Mutations in a minibinder against DNA polymerase III subunit epsilon

Target, from Marinobacter (possibly one domain of the protein): MSLAVIDTETTGLDTERDEILEIAILDENGDVLLNSLVRPTRHTEWPAAQRIHNISPEDVANAPTLTDLAQQIHDSVDGRTVVIYNADFDSELLKGYLGGAKEIRCCMEAYSYHQETITGEPWRRHKLVQAAYDADHDWGQDAAHRAIHDASATLTVWNWLDRQ

Starting binder, 64 residues: RNSEDPEEVLEAAREIAREYAEKGSFGGNPQEALRILKKHMRNLTEEEQDEVLAEFYELIFMFR

In silico complex, binder last:
Amino acid sequence: MSLAVIDTETTGLDTERDEILEIAILDENGDVLLNSLVRPTRHTEWPAAQRIHNISPEDVANAPTLTDLAQQIHDSVDGRTVVIYNADFDSELLKGYLGGAKEIRCCMEAYSYHQETITGEPWRRHKLVQAAYDADHDWGQDAAHRAIHDASATLTVWNWLDRQ
Amino acid sequence: RNSEDPEEVLEAAREIAREYAEKGSFGGNPQEALRILKKHMRNLTEEEQDEVLAEFYELIFMFR
């Protein structure tokens, strides 16, 4: 199956007002289709989010804008199944950029359904780091919360769920 | 109603985040959860709102 596994880092959680600061897209083999910082056009700082992903205004000052990346994003997802850990969030931020995708799948929903099935406990959301731990993902020397590393963890969880 | 006490609003933020995660409340897009939190924050100072948002973001970013 041809995949595009996407993760983003953002200025915050408001899909109407917040902006993407980093995007990573991997294929089904874990090869990098896109890995870029993104320069926001409406924000000059994001202190709450910066505490989590450590991306500063200085880090993105010379990065391409999301619009600058539109063709690369299109080429990365065209004809592929898009997999995102929390698809409802990132797909809304990428609204208008994913139109060539075959479909969009939520890895968190798939993992949560799996957990509900095997445990019999009420459905709930699970953190990526928990799902990745269950799937025996090797984070290597990098911590979570950078787009490329989180996209890699999402791919590991997705492949693990396919084997269950 | 809205509170002027930031500790009460922080507790509301924690409860909203718990409902998002543990009860599957709201959609996967946390926009609705954030909208509810913003109503609780309306009477806080800008600095107090930023502090509440920072804690809420730490609680929710783990689910994306």
């Amino acid at each position: 199956m041809s995949l595009a596994v996407i993760d983003t880092e953002t200025t915050g959680l408001d899909t109407e007002r917040d902006e993407i600061l980093e995007i990573a897209i991997l294929d089904e083999n874990g090869d990098v289709l896109l890995n870029s910082l993104v320069r926001p056009t409406r924000h000059t700082e994001w202190p709450a989010a910066q505490r989590i992903h450590n991306i500063s205004p200085e880090d993105v000052a010379n990065a391409p804008t999301l619009t600058d990346l539109a063709q690369q994003i299109h080429d990365s997802v065209d004809g592929r199944t898009v997999v995102i850990y929390n698809a409802d969030f990132d797909s809304e931020l990428l609204k208008g950029y994913l139109g060539g995708a075959k479909e969009i799948r939520c890895c968190m929903e798939a993992y949560s359904y799996h957990q509900e099935t095997i445990t019999g406990e009420p459905w709930r959301r699970h953190k990526l780091v928990q799902a990745a731990y269950d799937a025996d993902h090797d984070w290597g020397q990098d911590a979570a919360h950078r787009a490329i590393h989180d996209a890699s963890a999402t791919l590991t969880v997705w492949n693990w769920l396919d084997r269950q | 109603r809205n509170s002027e006490d930031p500790e009460e609003v922080l507790e509301a933020a924690r409860e909203i985040a718990r409902e998002y995660a543990e009860k599957g409340s709201f959609g996967g897009n946390p926009q609705e959860a954030l909208r509810i939190l913003k109503k609780h924050m309306r009477n806080l100072t800008e600095e107090e709102q930023d502090e509440v948002l920072a804690e809420f973001y730490e609680l929710i970013f783990m689910f994306r």

The site includes the target's T11–E16 loop, a helical patch at A48–I52, the N86–F89 segment and the basic R124–K127 loop. Binder helices 2 and 3 surround target L13, while the end of helix 1 and the following loop hydrogen-bond to target R125. All structures and outcomes are computed: a model's assessment of the interface decides each comparison, and nothing is measured. Each round mutates the best design so far, called the template.

Round 1. A21→L/L53→I/F56→W/F61→M ranks far worse. Binder L21 keeps the backbone bond to target R125 and W56 stays on target L13, but I53 loses a light touch on target A48. Where binder F61 covers target G12, L13, A49 and I52, methionine reaches only L13. Losing the ring is a plausible cost, though no mutation is isolated.

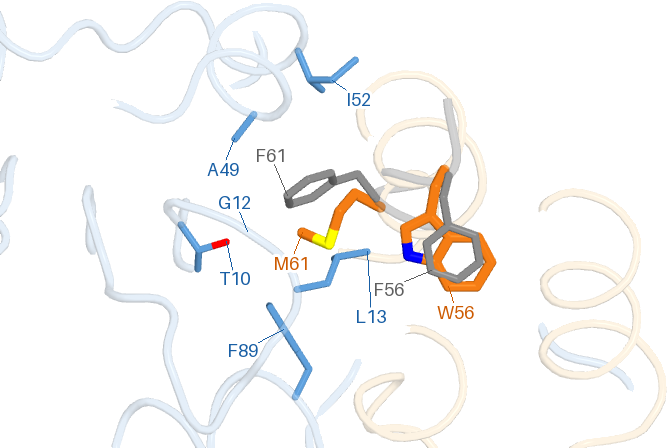
F61→M and F56→W near target G12, L13, A49 and I52, with old side chains gray, new ones orange and target residues blue. Only one of the repeated predictions is pictured each time, with dashes for its possible hydrogen bonds; some don't hold up in repeat predictions, and the text doesn't count them.

Round 2. F61→Y is strongly disfavored by the calculation. The helix 3 ring keeps target I52 but leaves G12, L13 and A49, and binder L34 also comes off target L13. The added hydroxyl finds no partner, which suggests that it unsettles the packing in this background.

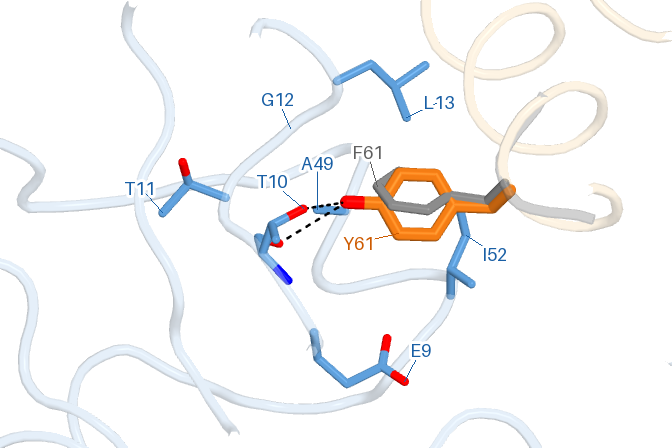
F61→Y near target G12, L13, A49 and I52.

Round 3. E22→W/Q31→H/L34→N is far less likely to bind, by the model. In the template, binder Q31 hydrogen-bonds to target D14, L34 rests on target L13 and D14, and E22 grazes target W123 and R124. The variant cannot be placed reliably, so its contacts offer no explanation.

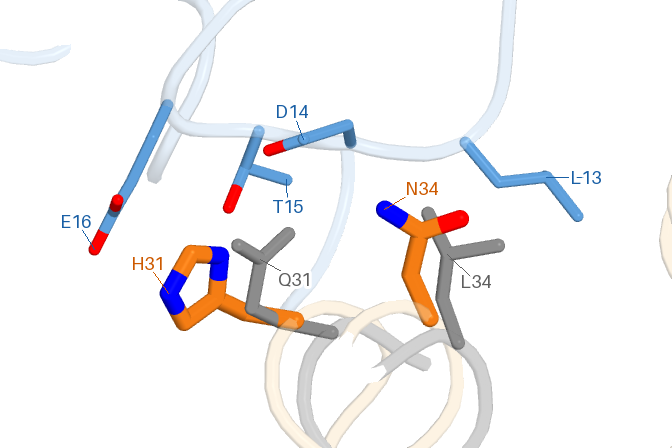
Q31→H and L34→N laid onto the template's pose, beside target L13–E16.

Round 4. Y57→F ranks far worse. The helix 3 ring keeps target G12, L13 and A48 and adds A49 and I52, while binder F61 shifts from target G12 and L13 to H145. The tyrosine has no hydrogen bond to the target to lose, and the contacts do not clearly explain the drop.

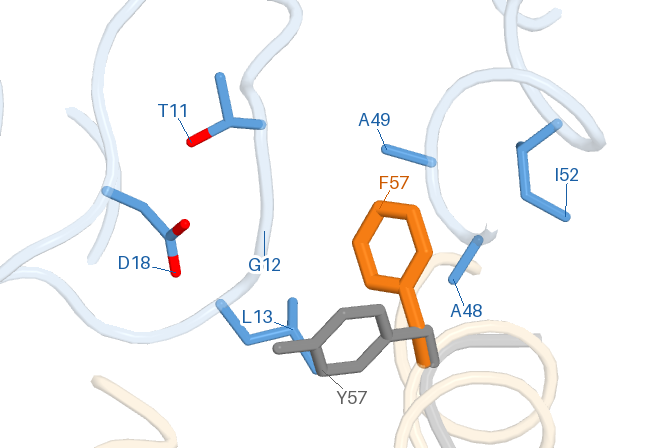
Y57→F near target G12, L13, A48, A49 and I52.

Round 5. R64→Q leaves the ranking about the same and is not kept. The binder's last residue trades a salt bridge with target E9 and a bond to the target T8 backbone for a hydrogen bond to target N86 and packing on L13, apparently an even exchange. Binder F61 shifts as in round 4, so that movement need not be costly.

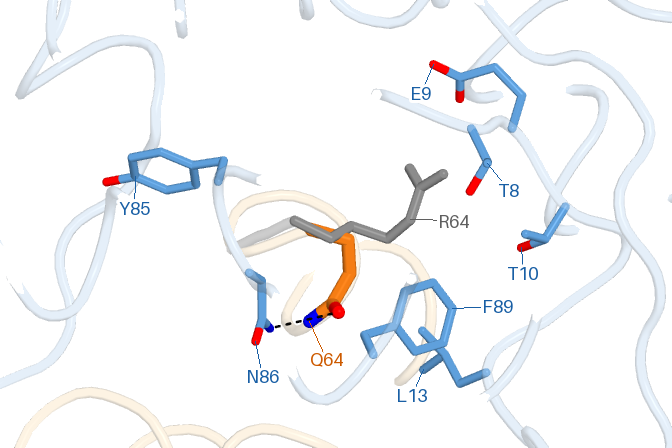
R64→Q near target T8, E9, L13, N86 and F89.

Round 6. With N29→D, the model finds binding much less likely. Binder N29, in the loop before helix 2, hydrogen-bonds to target T15 and lies against target D88. Aspartate holds neither, and binder Y20 and A21 lose contacts too. Repulsion from target D88 is a likely cause.

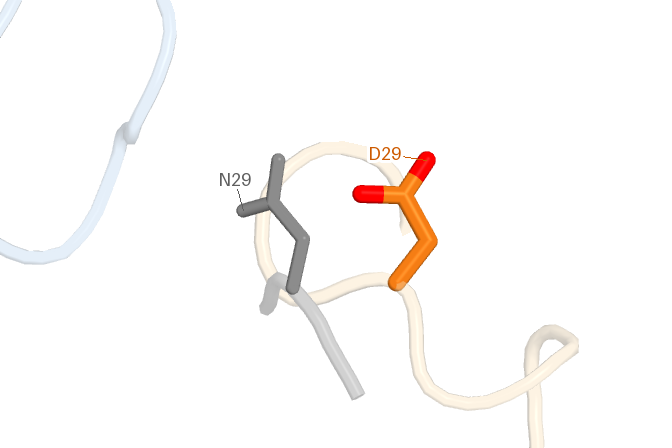
N29→D, with the old binder laid onto the new pose and no target residue near enough to draw.

Round 7. K38→H/I60→W/F63→Y ranks worse. Binder H38, in helix 2, loses the lysine's salt bridge with target D14. In helix 3, W60 stays on target L13, and Y63 keeps target R125–K127 but leaves M108. Binder G27 also loses its bond to target R125, and these losses cannot be weighed separately.

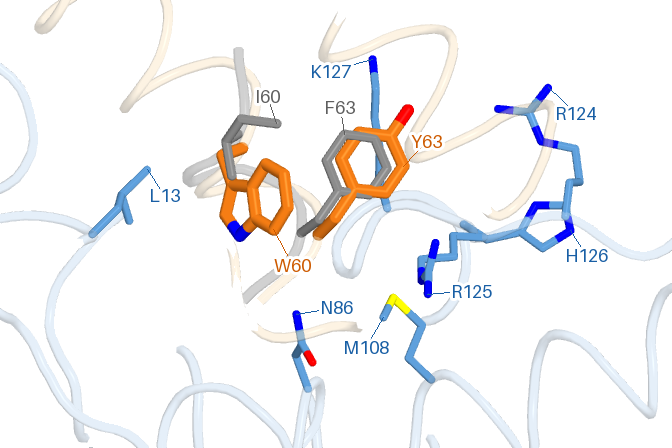
F63→Y and I60→W near target L13, M108 and R125–K127.

Round 8. The calculation strongly disfavors G27→L. The backbone of binder G27 hydrogen-bonds to target R125, whereas the variant has no dependable pose. Glycine permits backbone angles that other residues resist, so leucine may distort or crowd this loop.

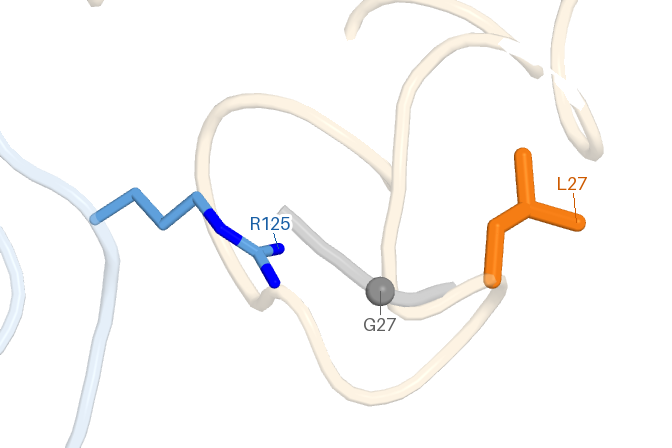
G27→L laid onto the template's pose, beside target R125.

Round 9. K23→G/Q31→T/F61→Y/M62→L ranks better and becomes the template. Binder T31, in helix 2, exchanges the glutamine's bond to target D14 for bonds to the side chain and backbone of target T15. Binder G23 brushes target W123 and R125, while L62 gives up target K127 and L128. Unlike in round 2, Y61 hydrogen-bonds to target E9 and holds both L13 and I52. Tyrosine's fit therefore appears to depend on its neighbors, although no single mutation can be credited.

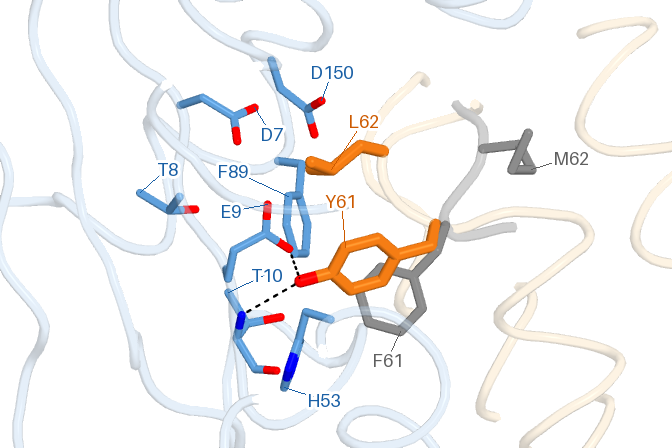
F61→Y and M62→L near target D7–T10, F89 and D150.

Round 10. L34→R is disfavored by the calculation. The helix 2 leucine packs on target L13 and D14, but arginine makes no lasting contact, despite the nearby acid. A long, charged side chain seems poorly suited to covering target L13.

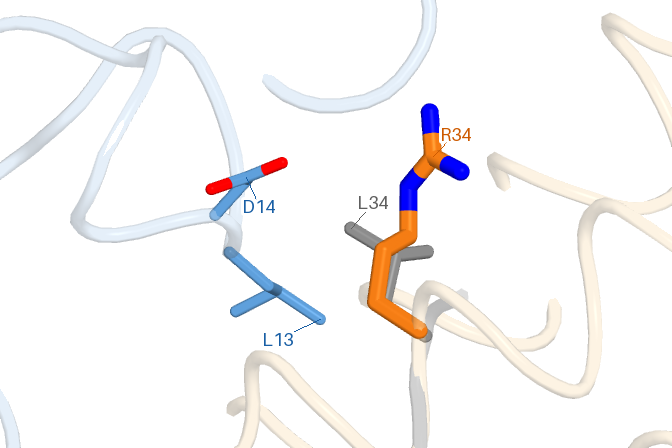
L34→R beside target L13 and D14.

Round 11. Y20→E makes binding far less likely, by the model. Binder Y20, in helix 1, lies against target R125, bonds to it through the backbone and hydrogen-bonds to target N86. Glutamate keeps none of this, and binder F26 and N29 also lose contacts. An opposite charge apparently cannot replace the ring against this arginine.

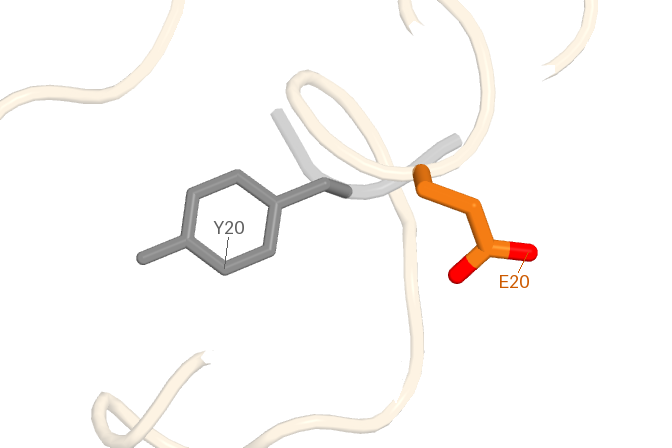
Y20→E, with the old binder laid onto the new pose and no target residue near enough to draw.

Round 12. Y20→W ranks about level with the template, which stays. Tryptophan loses the hydrogen bond to target N86 but preserves the packing and backbone bond with target R125. Together with round 11, this suggests that the aromatic face matters more than the hydroxyl.

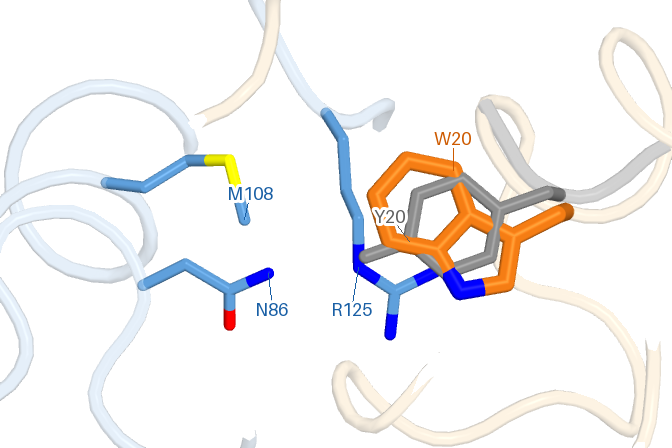
Y20→W near target N86, M108 and R125.

Round 13. Y20→R/E51→Q/F63→Y/R64→T ranks far worse. Binder R20 keeps the backbone bond to target R125 but loses the packing and the bond to target N86, while binder Q51 gives up a salt bridge with target R51. Binder Y63 retains its packing and adds a backbone bond to target N86, and T64 reaches target F89. The losses at the two target arginines may outweigh these gains.

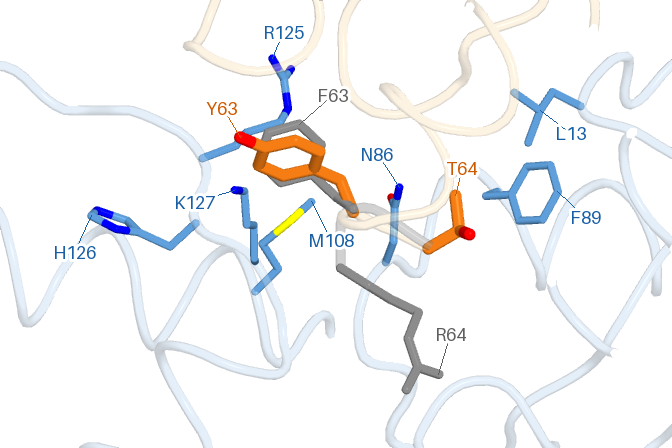
F63→Y and R64→T near target N86, F89, M108 and R125–K127.

Round 14. The calculation disfavors F26→P/Y57→F/L62→G/F63→L. Binder P26 exchanges a backbone bond to target R125 for packing on target E109, Y113 and W123. Binder F57 matches the tyrosine's contacts, G62 gains a backbone bond to target L128, and L63 leaves target M108. Binder G28 and N29 lose their bonds to target N86 and T15, respectively, so a rearranged loop may contribute.

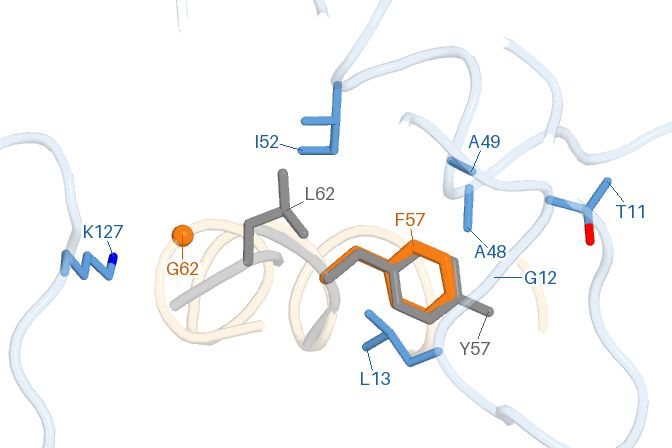
Y57→F and L62→G near target G12, L13, A48, I52 and K127.

Round 15. R64→Q is favored by the calculation and is carried forward. In this template, binder R64 only grazes target L128, whereas glutamine hydrogen-bonds to target N86 and packs on F89. Binder Y61 also moves its bonding from target E9 to T10 and the G12 backbone. Unlike in round 5, there is no arginine salt bridge to surrender, which may explain the different outcome.

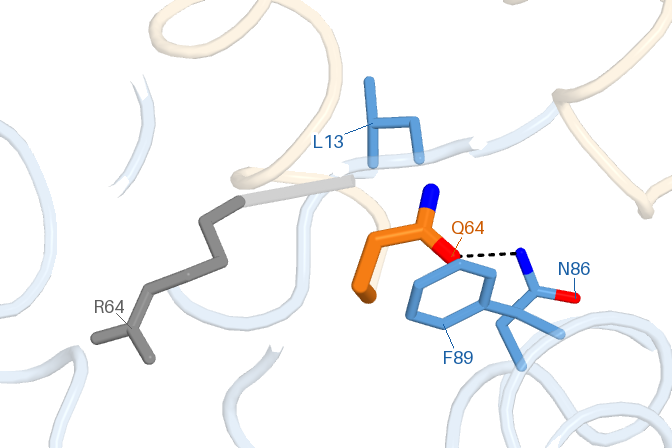
R64→Q near target L13, N86 and F89, with the old binder laid onto the new pose.

Round 16. E22→Y/A54→D/Y61→S is much less likely to bind, by the model. Binder Y22 gains packing on target R124, and D54 forms a salt bridge with target R51 while leaving A48. Serine at binder position 61 loses the bonds to target T10 and G12 and the packing on L13, and only skims I52. Removing the ring is the likeliest cost, though it is not tested alone.

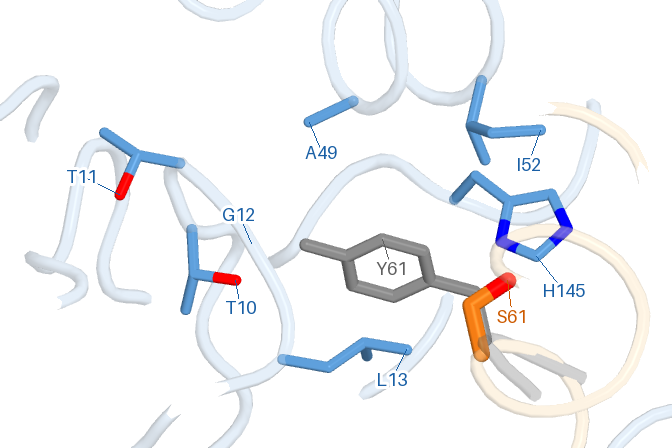
Y61→S near target T10, G12, L13 and I52.

Round 17. P30→V ranks far worse. At the start of binder helix 2, proline touches target L13 and F89, while valine reaches only L13. The backbone bonds from binder F26 and G27 to target R125, and from G28 to target N86, also disappear. Proline's rigidity probably helps hold the preceding loop in position.

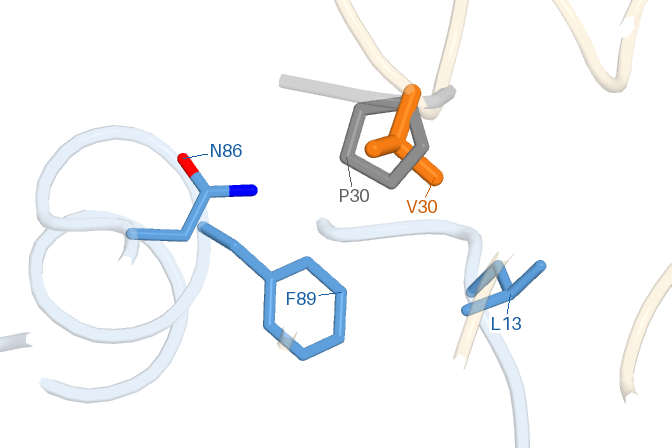
P30→V near target L13, N86 and F89.

Round 18. L34→N/D50→N/L62→G ranks better and becomes the template. Binder N34 leaves target D14 but stays on L13. In helix 3, N50 turns a faint contact with target A48 into a bond to its backbone and packs on target P47. Binder G62 drops the packing on target K127 but keeps the backbone bond to L128. The new bond may help, but the mutations are not separated, and L34→N and L62→G each also occur in an earlier, disfavored combination.

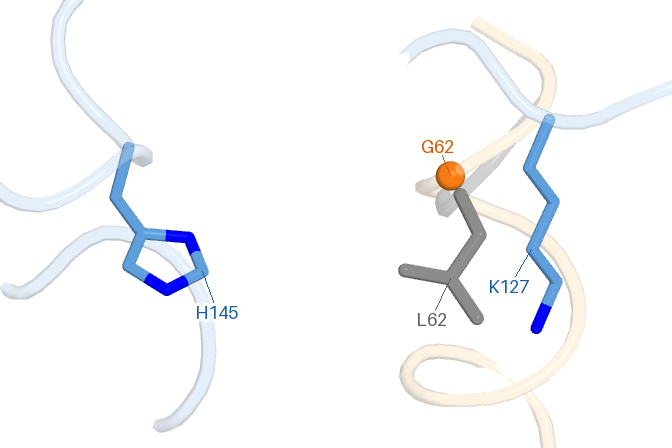
L62→G near target K127 and H145.

The round 18 design is the best overall. It carries K23→G/Q31→T/L34→N/D50→N/F61→Y/M62→G/R64→Q and ranks far better than the start, with a confidently predicted interface.

Final binder: RNSEDPEEVLEAAREIAREYAEGGSFGGNPTEANRILKKHMRNLTEEEQNEVLAEFYELIYGFQ

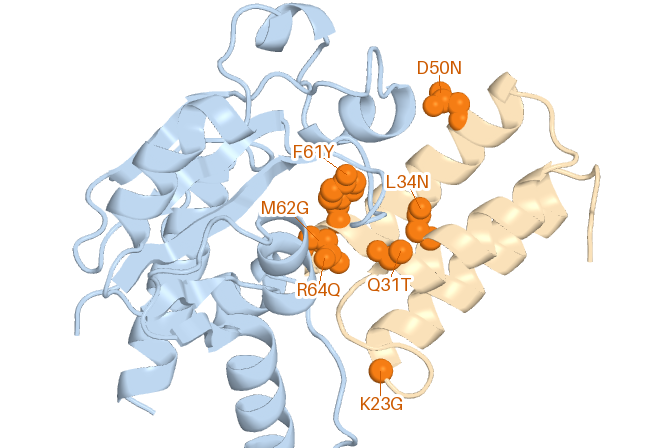
The final complex, with the target pale blue, the binder pale orange and side chains that differ from the start as orange spheres.

For this target, the predictions favor a largely hydrophobic surface around target L13, extending to A48 and I52 and supplied by binder positions 30, 56, 57, 60 and 61. Position 57 does best as tyrosine. Position 61 appears to need an aromatic ring, with tyrosine suitable where its hydroxyl finds a partner. Target R125 is best met by an aromatic residue at binder position 20 and by backbone bonds from the loop containing G27, with P30 following. Binder F63 remains against target M108 and R125–K127.

The polar contacts in the best design come largely from neutral side chains: binder N29 and T31 at target T15, N50 at the target A48 backbone, and Q64 at target N86. Support for T31 and N50 comes only from combined mutations. The predictions argue against an acid at binder position 29, charged residues at 20, arginine at 34, and replacing G27 or P30 with branched hydrophobic residues. As positions 61 and 64 show, the same mutation can rank differently once the template changes.